The starting design was a nanobody with no confidently predicted pose on its target, a universal stress protein from Aneurinibacillus. All structures and binding effects described here were computed, not measured in a laboratory.

Target sequence: MYHHILLAYDGSEHAKRAAEKAAEIADQFKTAVTVVTAYPKSPSHILGAKPITEEEMEAYWEEKATEIADLFLNHGVSFSKVVRAEDPKSLILDTAEELDVDLIILGSRGLSNYARLMLGGVSQAITQHAECDVLVVK

Starting nanobody: QVQLVESGGGLVQPGGSLRLSCAASGFTSRILGMNWYRQVPGQGLEWVTSINFLGSTYYADSVKGRFTVSRDNPKSTVSLQMNSLKPEDTGVYYCMALDYDGGFHEHWGQGTQVTVSS

Co-folded model of the target and the binder:
Amino acid sequence: MYHHILLAYDGSEHAKRAAEKAAEIADQFKTAVTVVTAYPKSPSHILGAKPITEEEMEAYWEEKATEIADLFLNHGVSFSKVVRAEDPKSLILDTAEELDVDLIILGSRGLSNYARLMLGGVSQAITQHAECDVLVVK
Amino acid sequence: QVQLVESGGGLVQPGGSLRLSCAASGFTSRILGMNWYRQVPGQGLEWVTSINFLGSTYYADSVKGRFTVSRDNPKSTVSLQMNSLKPEDTGVYYCMALDYDGGFHEHWGQGTQVTVSS
């Protein structure tokens, strides 16, 4: 049924539940999973601070994308990662098209959750613009 | 709820030492860095030191060798040891936590006064 799943992952609680669902579905269909983690470029403007370098930012988000590796390993699911300093909507949609993904899985909200909308801006945009099936995990 | 509380400020003679603490609560593993700033009388807000989630530390040139930042992750406490204090170190010291939750957010404490005077 499904041959390639894209999991959008930002480390939020909703994303962790989405990862669990992705692992279960991928195990059942013996599909490959690509984990996509988009992050912002390091802020250049913190009152003269020497904040997180670009290298440190990349390491942080690589670790976030890797924290669910045991979940996929325990399900016998192979996975790859795409971790980039990019807009999440663009990265998700472009990666899904490039890899011919047939299911996108993501949480209903991400890290930007200050008690606003029930459905986050990223998940709303993906459900509207993706050309494959989308599973939003609550 | 995210909260930062600074403590340890006070009056000290030149050449003396103080240890500031910043206690963080309501934060999760998403904290990217803890920072110290100071408001010096007659000047703007000045960055002093940082410690990030990887343990890397950074210092303004004016405090290198005299100040040491350290972190106790289990207690969510960052400390700033200030040695060889000078009158120009006088100011209100603020702790700032940088986190990322879909966007960068700066969380500031209320500040603690450090006065270096005879």

Residues are numbered sequentially along each chain. Every edit was made to the binder's parent sequence, meaning the best design so far.

## Round 1: G33L and D99S

Neither Gly33 in CDR1 nor Asp99 in CDR3 had a reliable target contact. This variant was predicted to bind about the same. It still lacked a convincing pose and was dropped.

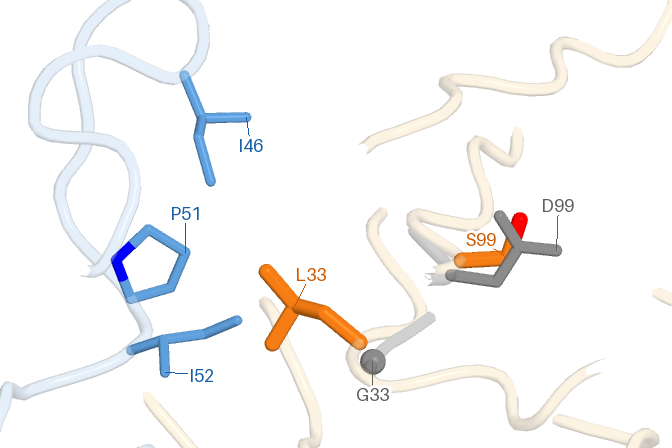
G33L and D99S near target Ile46, Pro51 and Ile52, with old side chains gray, new ones orange and target residues blue. The close-ups each come from a single predicted structure, whose polar contacts are dashed; only those that persist from model to model count as bonds in the text.

## Round 2: I31P and G33L

Both edits fell in CDR1 of the still unplaced binder. Together they made it bind far better in the model, and the variant became the parent sequence. Leu33 packed against target Ile46, while Pro31 grazed target Tyr60. Since G33L had not helped alongside D99S, proline may have shaped the loop so leucine could reach its hydrophobic partner.

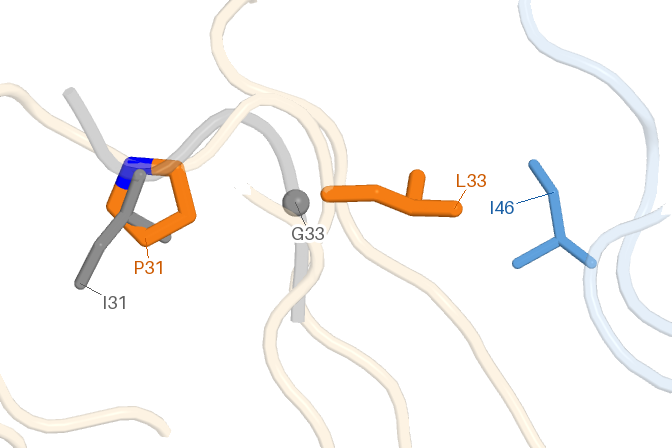
G33L and I31P with target Ile46.

## Round 3: R30K and N52T

Binder Arg30 had a salt bridge to target Glu63 and a backbone hydrogen bond to target Tyr60, and Asn52 in CDR2 hydrogen-bonded to target Glu56. The variant was expected to bind about as well and was not kept. Lys30 only brushed Tyr60, while Thr52 retained the Glu56 bond and added packing, so a loss and a gain may have cancelled.

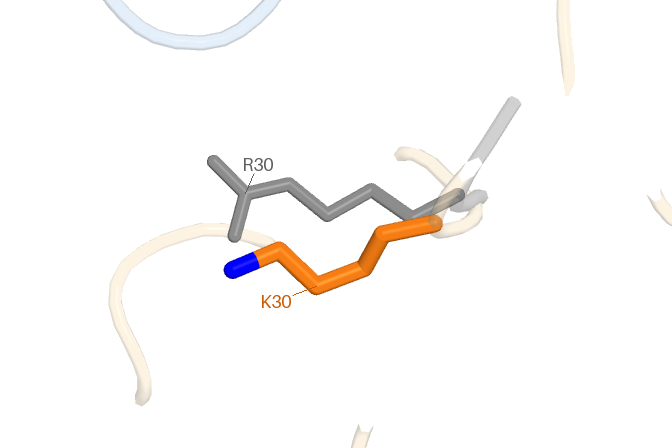
R30K, with the old binder laid onto the new pose and no target residue close enough to draw.

## Round 4: S29N and L32Y

In CDR1, Ser29 hydrogen-bonded to target Lys64, and Leu32 packed against target Ile52 and Tyr60. Carrying these edits, the binder was severely impaired in predicted binding. No reliable pose remained, leaving no contacts to show which edit was responsible.

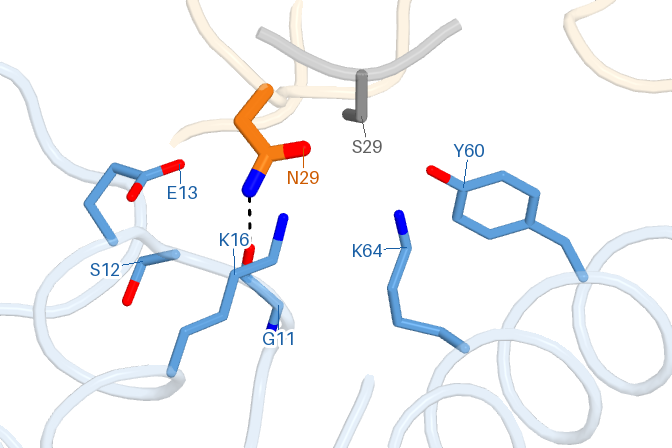
S29N with target Gly11, Ser12, Glu13, Lys16, Tyr60 and Lys64.

## Round 5: N52T and E106L

Binder Asn52 hydrogen-bonded to target Glu56, while Glu106 in CDR3 had no stable contact. The pair was predicted to favor complex formation, and both edits entered the parent sequence. Thr52 bonded to and packed against Glu56, binder Phe53 gained a backbone hydrogen bond to it, and Leu106 grazed target Leu47. Threonine's methyl group may have snugged the fit, though neither edit was tested alone.

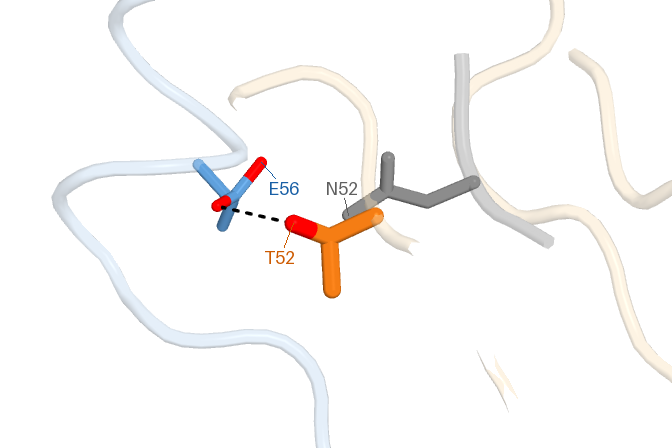
N52T with target Glu56.

## Round 6: L32Y and S56N

Binder Leu32 sat against target Ile52, Met57 and Tyr60, and binder Ser56 skimmed target Glu56. This variant was predicted to bind worse. Tyr32 added a hydrogen bond to target Trp61 and Asn56 one to Glu56, but binder Leu33 left target Ile46 and binder Phe53 lost its backbone bond. The larger ring may have displaced its neighbors.

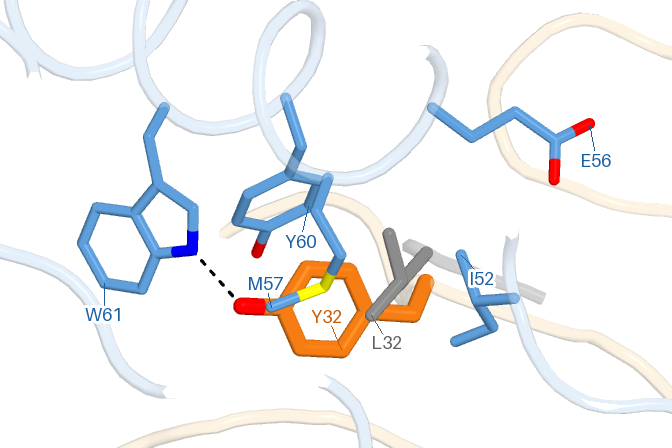
L32Y with target Ile52, Glu56, Met57, Tyr60 and Trp61.

## Round 7: L54G and L106E

Leu54 in CDR2 packed against target Glu55, Glu56 and Ala59, with a backbone hydrogen bond to Glu56, while binder Leu106 grazed target Leu47. The edits weakened computed binding. Neither new residue held a contact, and binder Tyr100 left target Tyr60. Losing Leu54's broad hold on the helix was plausibly the larger cost.

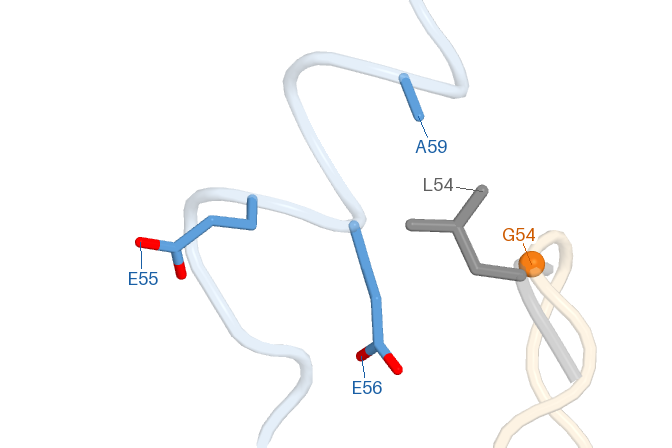
L54G with target Glu55, Glu56 and Ala59.

## Round 8: L32Y and L33I

Binder Leu32 lay on target Ile52, Met57 and Tyr60, and binder Leu33 on target Ile46. The model left this variant far less able to bind. Tyr32 again bonded to target Trp61, but Ile33 met Ile52 instead of Ile46, and the pose shifted. Extra bulk beside a side chain branching close to the backbone may have spoiled the fit.

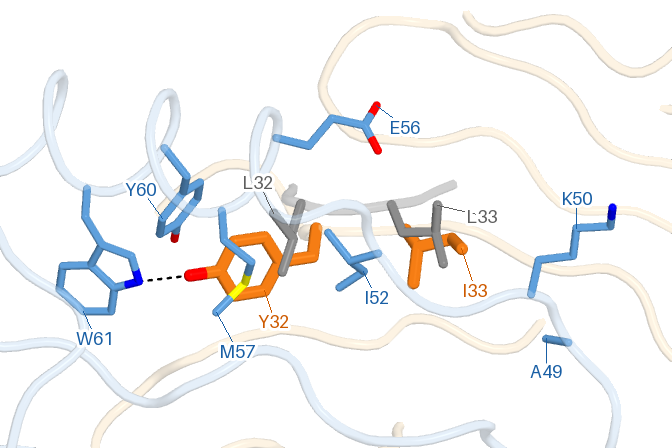
L32Y and L33I with target Ala49, Lys50, Ile52, Glu56, Met57, Tyr60 and Trp61.

## Round 9: F53Y and F104S

Binder Phe53 packed against target Ala59, Tyr60 and Glu63 and bonded through its backbone to Glu56. Phe104 in CDR3 rested on target Pro40 and Pro43. Predicted binding was essentially unchanged, so the parent sequence stayed. Tyr53 preserved phenylalanine's contacts, while Ser104 made no lasting ones, suggesting that the proline contacts were dispensable.

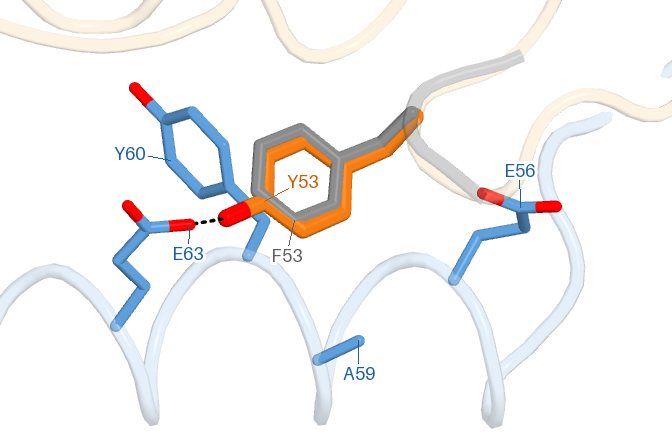
F53Y with target Glu56, Ala59, Tyr60 and Glu63.

## Round 10: L33G and T52N

These reversions replaced binder Leu33, on target Ile46, and binder Thr52, on target Glu56. They were predicted to disfavor the complex. Asn52 kept the hydrogen bond without the packing, and Gly33 made no stable contact. Framework Tyr37 also lost its bond to the backbone of target Leu47, and framework Trp47 left target Lys50, so the grip on that loop probably loosened.

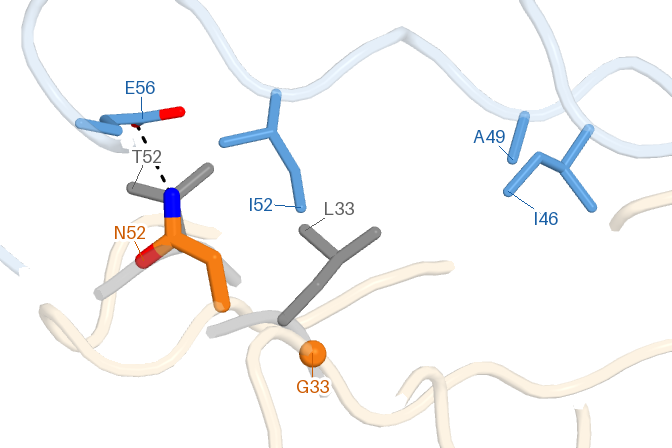
T52N and L33G with target Ile46, Ala49, Ile52 and Glu56.

## Round 11: S50T and T52F

Ser50 in CDR2 lightly touched target Ala49, and binder Thr52 bonded to target Glu56. The variant bound worse in the prediction. Thr50 still only grazed Ala49, while Phe52 packed against target Ile52 and Glu56 but had no hydroxyl to offer. Binder Leu33, Tyr37 and Trp47 all lost target loop contacts, perhaps through crowding.

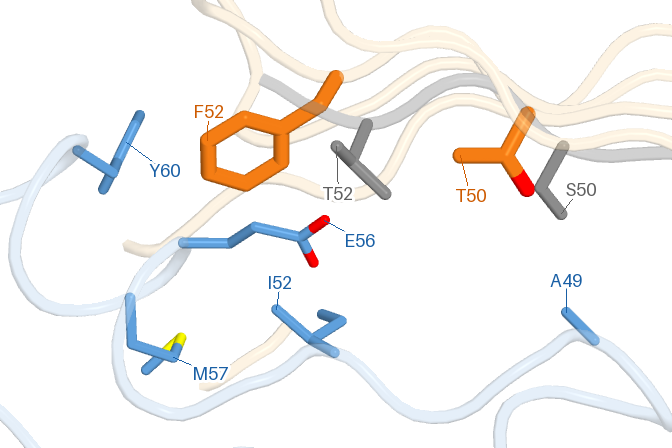
T52F and S50T with target Ala49, Ile52, Glu56, Met57 and Tyr60.

## Round 12: S50I and F53H

Binder Ser50 skimmed target Ala49, and binder Phe53 spanned target Glu56, Ala59, Tyr60 and Glu63. The edits made computed binding much worse. Ile50 packed against Ala49, and His53 kept Tyr60 and hydrogen-bonded to Glu63, but lost Ala59 and the Glu56 bond. A smaller, more polar ring probably covered the helix less well, though Ile50 may have contributed.

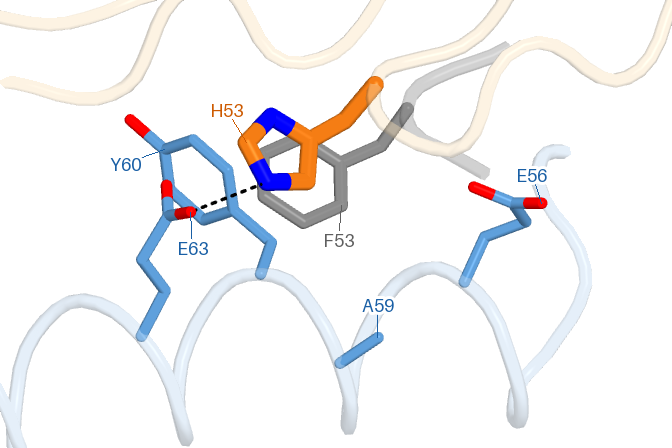
F53H with target Glu56, Ala59, Tyr60 and Glu63.

## Round 13: S50G and F53L

The same binder residues changed again: Ser50 beside target Ala49, and Phe53 along the target helix. This variant was expected to be less able to bind. Gly50 had no steady partner, Leu53 reached only target Tyr60, and binder Tyr100 slipped off that residue. Greasiness alone apparently could not replace a broad aromatic ring, although the glycine's effect was not separable.

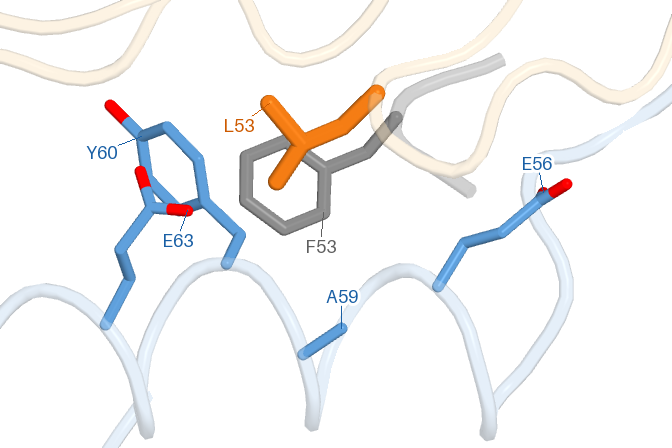
F53L with target Glu56, Ala59, Tyr60 and Glu63.

## Round 14: L32F and D99G

Binder Leu32 contacted target Ile52, Met57 and Tyr60, and binder Asp99 brushed Tyr60. With these edits, modelled binding was impaired. Phe32 additionally reached target Trp61, but Gly99 held no contact and binder Tyr100 lost Tyr60. Either the bulky ring or a floppier CDR3 could have been responsible.

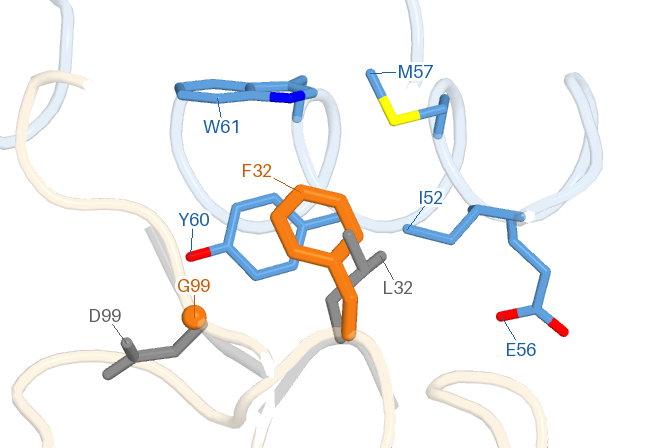
L32F and D99G with target Ile52, Glu56, Met57, Tyr60 and Trp61.

## Round 15: L32V and F53Y

Binder Leu32 bridged target Ile52, Met57 and Tyr60, while binder Phe53 lay along the helix. The pair was predicted to strongly disfavor the complex. Val32 reached only Tyr60, and Tyr53 retained only Tyr60 and Glu63. Because F53Y had been tolerated in round 9, the short valine was the likelier cause.

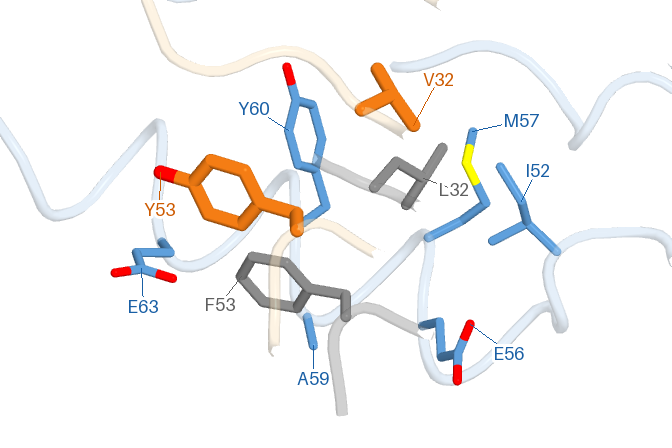
F53Y and L32V with target Ile52, Glu56, Met57, Ala59, Tyr60 and Glu63.

## Round 16: L32M and Y100L

Binder Leu32 occupied its usual patch, and binder Tyr100 packed against target Pro40, Tyr60 and Trp61, with a backbone bond to Tyr60. Predicted binding was about the same, and the variant was not kept. Met32 preserved leucine's contacts and added target Glu56, while Leu100 packed against target Met57, Tyr60 and Trp61. Both apparently supplied enough hydrophobic surface without crowding.

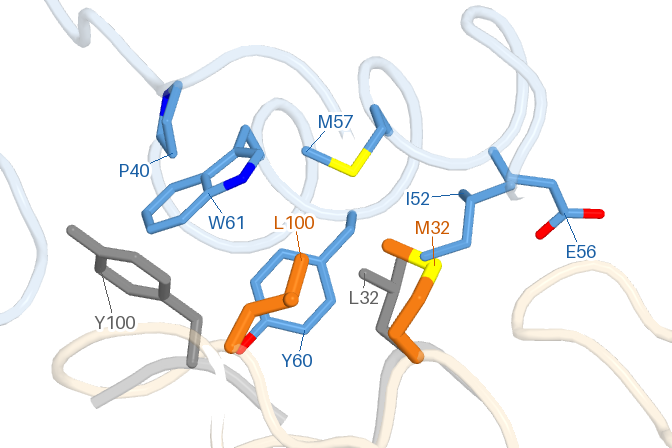
L32M and Y100L with target Pro40, Ile52, Glu56, Met57, Tyr60 and Trp61.

## Round 17: P31K and S50R

Binder Pro31 and Ser50 only grazed target Tyr60 and Ala49, respectively. The edits made predicted binding far worse, and no dependable pose remained. Lysine may have relaxed CDR1, or arginine may have been too large beside the target loop.

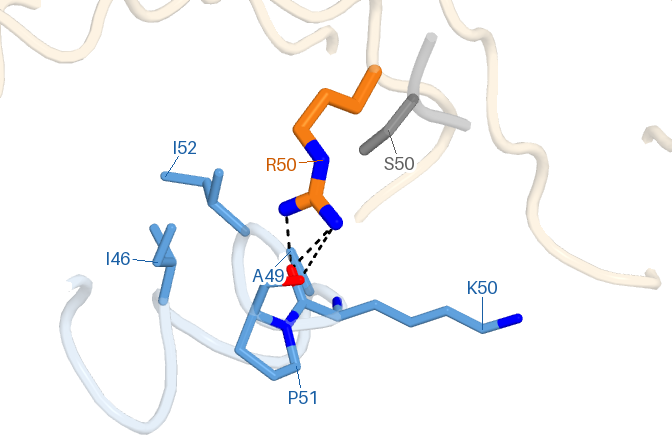
S50R with target Ile46, Ala49, Lys50, Pro51 and Ile52.

## What this target wants

The best design came from round 5 and carried I31P, G33L, N52T and E106L. It was predicted to bind far better than the start, with moderate confidence in its interface.

Final nanobody: QVQLVESGGGLVQPGGSLRLSCAASGFTSRPLLMNWYRQVPGQGLEWVTSITFLGSTYYADSVKGRFTVSRDNPKSTVSLQMNSLKPEDTGVYYCMALDYDGGFHLHWGQGTQVTVSS

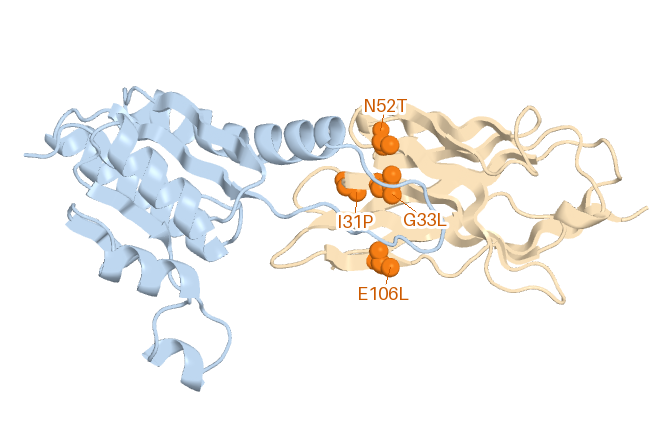
The final complex, with the target pale blue, the binder pale orange and side chains that differ from the start as orange spheres.

The predictions favor a binder that holds both the target's Ile46 to Ile52 loop and its Glu55 to Lys64 helix. On the loop, they favor leucine at binder position 33 against Ile46, supported by Pro31 and the framework aromatics Tyr37, Trp47 and Trp108. Binder position 32 bridges target Ile52, Met57 and Tyr60, and suits a flexible, medium-sized hydrophobe such as leucine or methionine.

Along the helix, they favor threonine at binder position 52 for target Glu56, phenylalanine or tyrosine at 53, leucine at 54, and tyrosine or leucine at 100 against target Tyr60 and Trp61. Binder Arg30's salt bridge and Phe104's packing looked less important.

Since edits came in pairs, individual blame is uncertain, but the predictions argue against rings or valine at binder position 32, bulk at 52, trimming 33, 53 or 54, and replacing Ser50 or Pro31. New contacts tended not to pay when existing ones on the loop or helix were lost.